Q: The surface this nanobody is modelled to cover is a helical patch on the COX assembly mitochondrial protein from Agaricomycetes.

The target, possibly a single domain, is: MEDADLAQITAQPHMDTLSRREEDTLLKTTKAQALKDCDDLVKLFAECATGRTMSVAWACRKQHKDLQTCMYQYTSPENMEKVRAEYVRLRRQPIEP

The starting binder is: QVQLVETGGGLVQPGGSLRLSCTASGFSFYVSRMHWVRQAPGKGLEWLSSISSLGGDTSYADSVKGRFTISRDNAKNTLYLQMNSLQPDDTAVYFCARIFFITPYVGFYYWGQGTQVTVSS

Predicted complex (target, then binder):
Amino acid sequence: MEDADLAQITAQPHMDTLSRREEDTLLKTTKAQALKDCDDLVKLFAECATGRTMSVAWACRKQHKDLQTCMYQYTSPENMEKVRAEYVRLRRQPIEP
Amino acid sequence: QVQLVETGGGLVQPGGSLRLSCTASGFSFYVSRMHWVRQAPGKGLEWLSSISSLGGDTSYADSVKGRFTISRDNAKNTLYLQMNSLQPDDTAVYFCARIFFITPYVGFYYWGQGTQVTVSS
């Protein structure tokens, strides 16, 4: 039950640090959101890559760079610190017995 | 320094139109999905519209669909909201925003100071 799992989490008060599992989950979630928000650029890169018989990396380097720039907004060290801080804030919220 | 500056608000009569602008700096605007939100007096934030980085995908809240149009000019780092057929219920402070969703319930990350729109006779 979700309440029992949450109670177990709050009984382990390492409030300033994240476990490796938590870090991995936050990164995966952040990348998934980034792919949704960068969808225009994913489509442009895919369209550029489709039908090419030569090096995609060179021919589509602008589209790839733009996609990487978009993804980095989410995965940058600065943004990941804010994601971690918000996760810790939510984890610390009181849970009524 | 990420900055978002909204302009174009003001007093308008019912049925009138306004065009809001949001000038962005300090981040790669041209690759960012952008949003408009508003806050009426004494109410929480209401999401209005979003536009993808290249403008290929737009969406609108039902309350403004057909009346408001979101657009962007990536060369000018500027987001727009064209508001037509304004009604008194549209009175609010309007913000442009970059939203990073961490969970379905947690969103807003950067927004500007807002611009006041007042619709009254």

Numbering is sequential along each chain rather than by an antibody scheme. How are variants judged?

A: Each is compared with the reference, the best design so far. All structures and outcomes are computed, with no experiment behind them.

Q: What do the binder edits S32N in CDR1 and S52H and S53H in CDR2 do together?

A: The start has no reliable placement, so the serines' partners are unknown. The variant scores below it and is also unplaced, leaving no structural explanation.

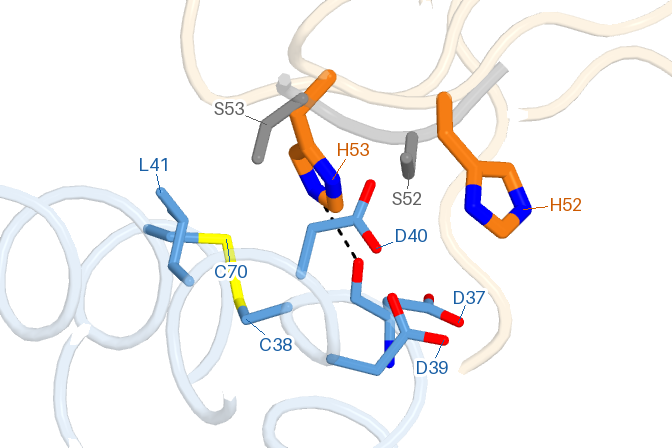
S52H and S53H near target D37, D40 and L41, with old side chains gray, new ones orange and target residues blue. Here and below, any dashes link polar atoms that lie close in one sampled model; a bond that most other predictions lack is treated as absent in the text.

Q: And S53K alone?

A: Computed binding goes down. Neither serine nor lysine can be assigned dependable contacts.

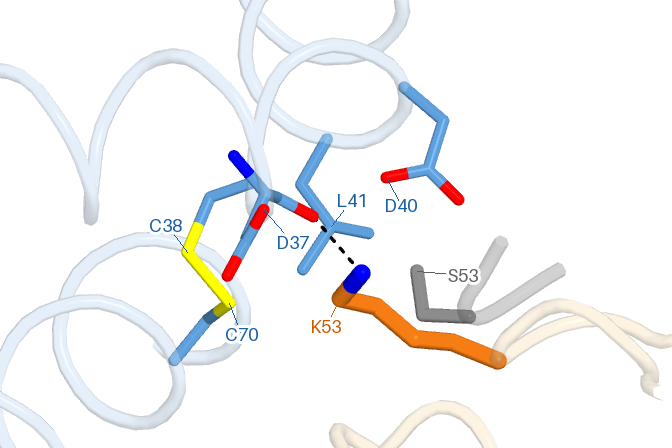
S53K near target D37, D40 and L41.

Q: What if S53K comes with R98L and Y109W in CDR3?

A: The combination is computed to be unfavorable. Its position stays uncertain, and no single edit can be blamed.

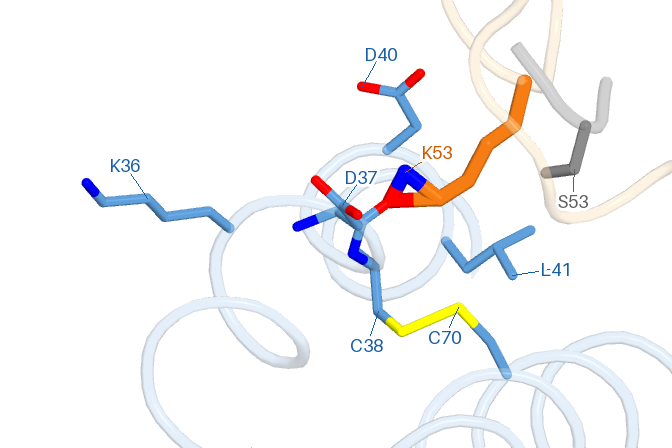
S53K near target K36, D37 and D40.

Q: What about R98H, where the arginine's partners are likewise unknown?

A: It scores above the start and becomes the reference. The binder now has a credible pose, though H98 only grazes target Q73, which hardly explains the gain.

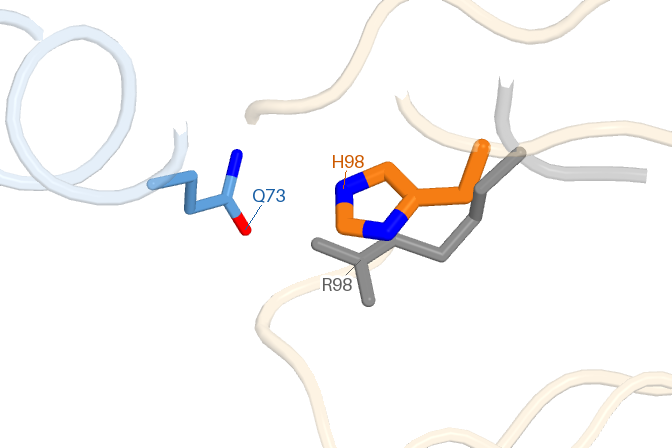
R98H beside target Q73.

Q: How does V106I in CDR3 fare?

A: The valine rests against target E86. With isoleucine, computed binding goes down and the placement becomes unreliable. The extra bulk may fit poorly in this version of the loop.

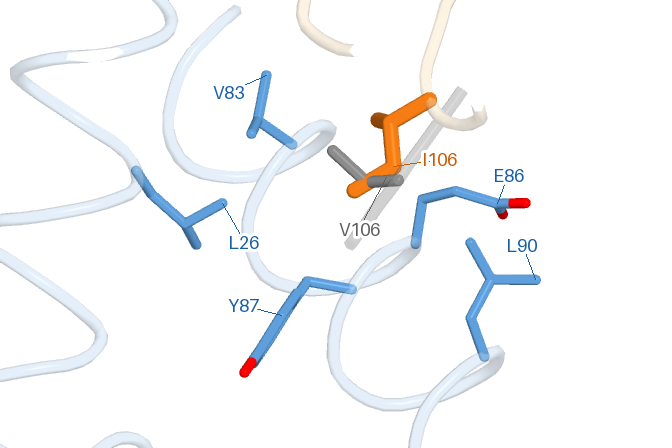
V106I near target V83, E86, Y87 and L90.

Q: And L54Y in CDR2?

A: The leucine lies against target D40 and L44, its backbone hydrogen-bonded to D40. The variant scores level with the reference, which stays. Tyrosine keeps that bond and meets target L41 and L44, so a ring seems tolerated.

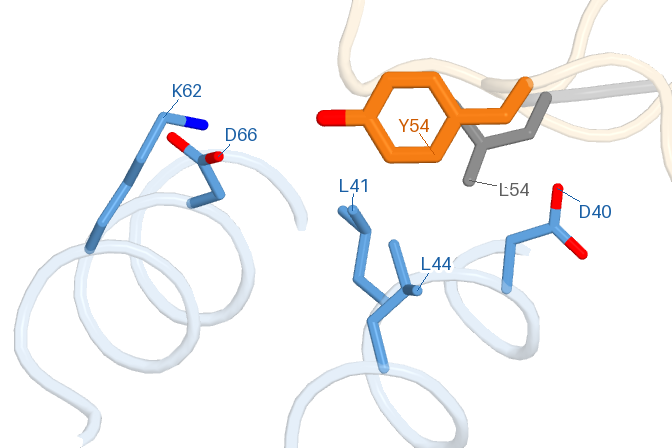
L54Y near target D40, L41 and L44.

Q: What happens with D57T, in the same loop?

A: The aspartate just brushes target D40. The edit is computed to be favorable and is kept. T57 hydrogen-bonds to target D39, and the binder's G55 backbone gains a bond to D40. Removing a negative charge beside two aspartates probably eases repulsion.

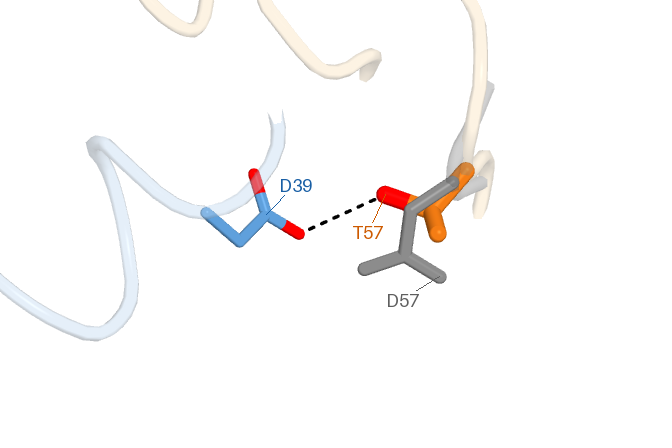
D57T beside target D39.

Q: What about S53P, F101R and V106I together?

A: Beforehand, S53 skims target D40 and L41, F101 lies against target Q33 and Y74, and V106 meets target V83 and E86. Computed binding goes up, and all three edits carry forward.

P53 now sits against target L41, R101 only grazes Q33, and I106 reaches E86, Y87 and L90. Binder L54 gains target L41, and binder F100 settles against Q73 and Y74 as binder I99 eases off Y74. Better nonpolar packing may be responsible, but no edit can take the credit alone. V106I was unfavorable by itself earlier, so its surroundings may matter.

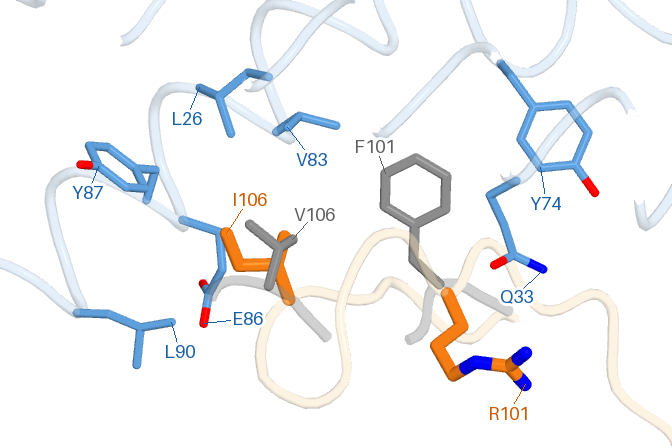
V106I and F101R with target Q33, Y74, E86, Y87 and L90.

Q: What does L54G do?

A: The leucine now contacts target D40, L41 and L44 and retains its backbone bond. The variant scores far below the reference and has no trustworthy pose. Glycine probably both removes packing and loosens the loop.

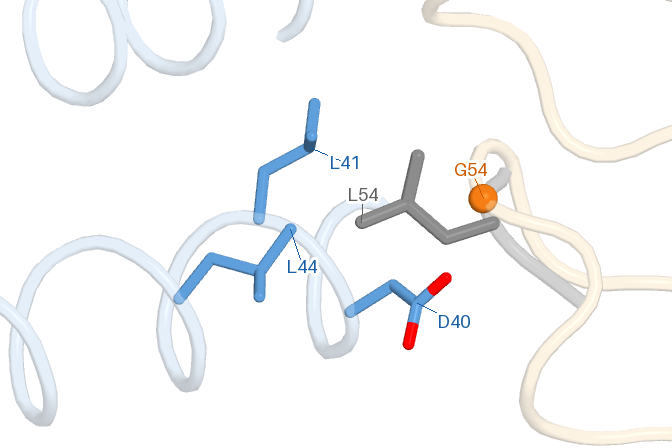
L54G near target D40, L41 and L44.

Q: And I102K in CDR3?

A: The isoleucine nestles against target T29, T30 and V83. Computed binding is about unchanged, and the edit is not kept. Lysine only brushes target Q33, and the binder shifts. Its F100 leaves target Q73 and Y74 while its I99 takes over there, its I106 loses target E86, and its Y109 gains target N79. These exchanges may cancel out.

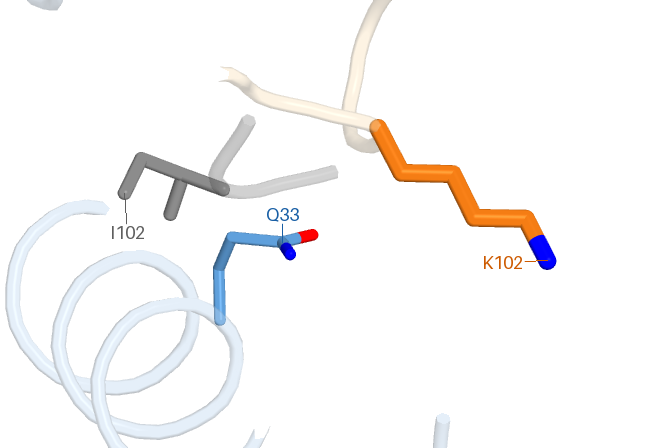
I102K near target Q33, with the old binder laid onto the new pose.

Q: How about R33N in CDR1?

A: The arginine lies against target D37 and forms salt bridges with D37 and D39. Computed binding goes down sharply. Asparagine bonds to the D37 backbone, and binder V31 gains a backbone bond to target Q73. However, binder P53 loses target L41, and binder G55 and G56 lose their bonds to D40. Losing the charged anchor seems to unsettle CDR2 as well.

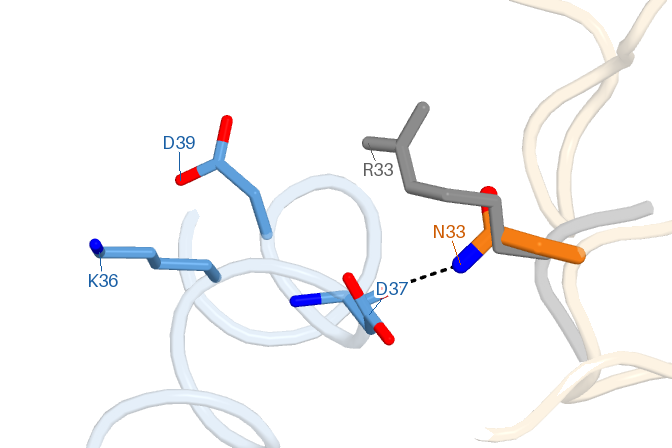
R33N near target K36, D37 and D39.

Q: What about L54V, at the leucine touching target D40, L41 and L44?

A: It scores about even, so leucine stays. Valine keeps the backbone bond and the packing with D40 and L44, although binder Y30 loses its hydrogen bond to target D66. A smaller hydrophobic side chain apparently suffices.

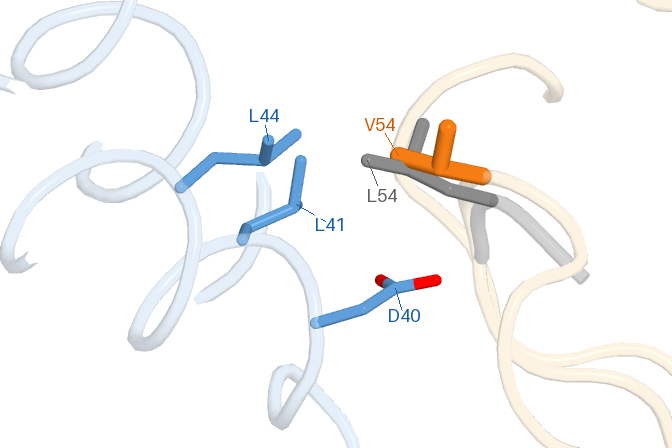
L54V near target D40, L41 and L44.

Q: And H98R, which restores the starting residue?

A: The histidine now hydrogen-bonds to target Q73. The reversal is computed to be favorable and enters the reference. Arginine keeps that bond, while the binder's V31 backbone also bonds to Q73 and its R33 bonds to the target's D37 backbone. Since histidine scored higher in the starting design, the preference probably depends on the intervening edits.

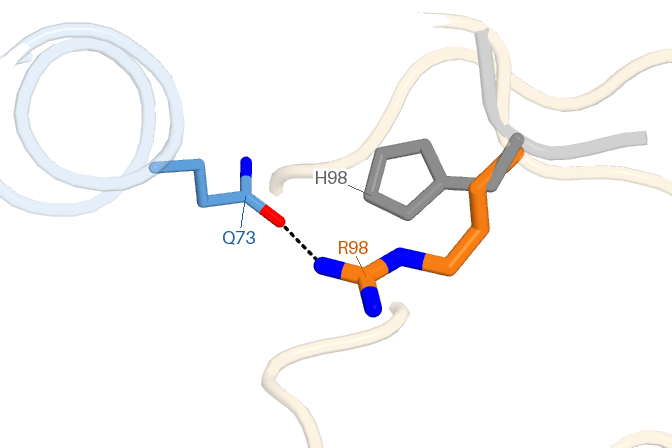
H98R beside target Q73.

Q: What does R33A do?

A: The arginine has that backbone bond plus its salt bridges to target D37 and D39. The variant scores below the reference. Alanine scarcely reaches D37, and new packing between binder P53 and target D40 apparently cannot replace the charge pairing.

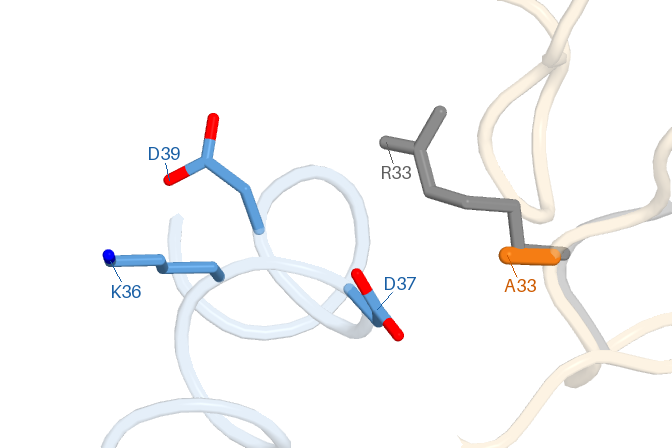
R33A near target K36, D37 and D39.

Q: And I99S in CDR3?

A: The isoleucine makes only glancing contact with target D37 and Y74. Computed binding goes down. Serine skims the same residues and binder I102 gains target T29 and Q33, so the contacts do not explain the drop.

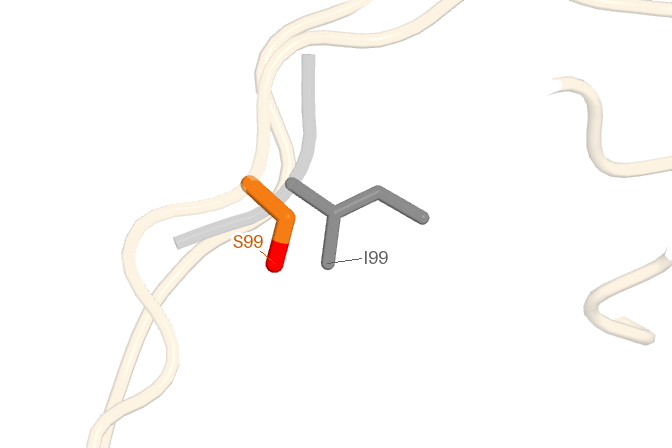
I99S, with no target residue close enough to draw.

Q: How does Y105D, further along that loop, fare?

A: The tyrosine hardly reaches target L90. The edit is computed to be neutral and is not kept. Aspartate is similarly peripheral, suggesting that this position contributes little.

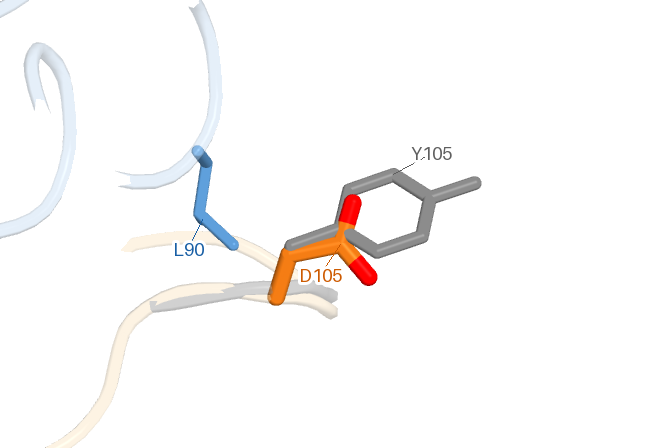
Y105D near target L90.

Q: What about R33Y, at the arginine paired with target D37 and D39?

A: It is computed to be unfavorable. Tyrosine lies against D37 without the salt bridges or backbone bond, and binder P53 loses target L41. Bulk seems a poor substitute for positive charge here.

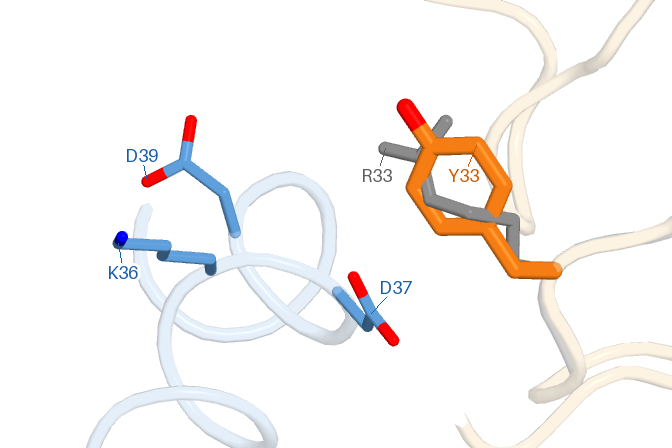
R33Y near target K36, D37 and D39.

Q: Which design ranks highest overall?

A: The one carrying S53P, D57T, F101R and V106I, with R98 restored. It scores far above the start, and its predicted interface is moderately confident.

Its sequence is: QVQLVETGGGLVQPGGSLRLSCTASGFSFYVSRMHWVRQAPGKGLEWLSSISPLGGTTSYADSVKGRFTISRDNAKNTLYLQMNSLQPDDTAVYFCARIFRITPYIGFYYWGQGTQVTVSS

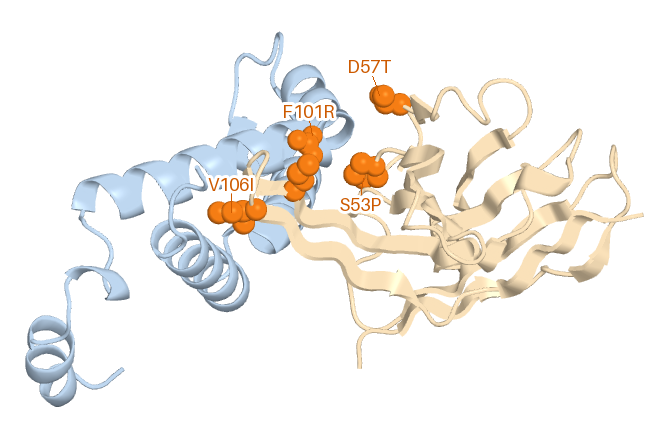
The whole final complex, target pale blue and binder pale orange, with side chains that differ from the start as orange spheres.

Q: What does this target want from a binder?

A: Around the target's acidic D37, D39 and D40, the predictions favor arginine at binder position 33, neutral threonine over aspartate at 57, and a CDR2 that hydrogen-bonds to D40 through S52 and the backbone of residues 54 to 56. Position 54 appears to need a side chain that packs, with leucine, valine and tyrosine scoring alike.

Target Q73 takes hydrogen bonds from binder V31, S32 and R98. Hydrophobic binder residues cover much of the rest: P53 on L41, F100 on Y74, I102 and F108 on V83, and I106 on Y87 and L90. These roles rest mostly on modelled contacts, and position 102 also tolerates lysine.

The predictions argue against asparagine, alanine or tyrosine at 33, glycine at 54, serine at 99 and, at least in the starting design, lysine at 53. They favor judging positions 98 and 106 together with the surrounding loops.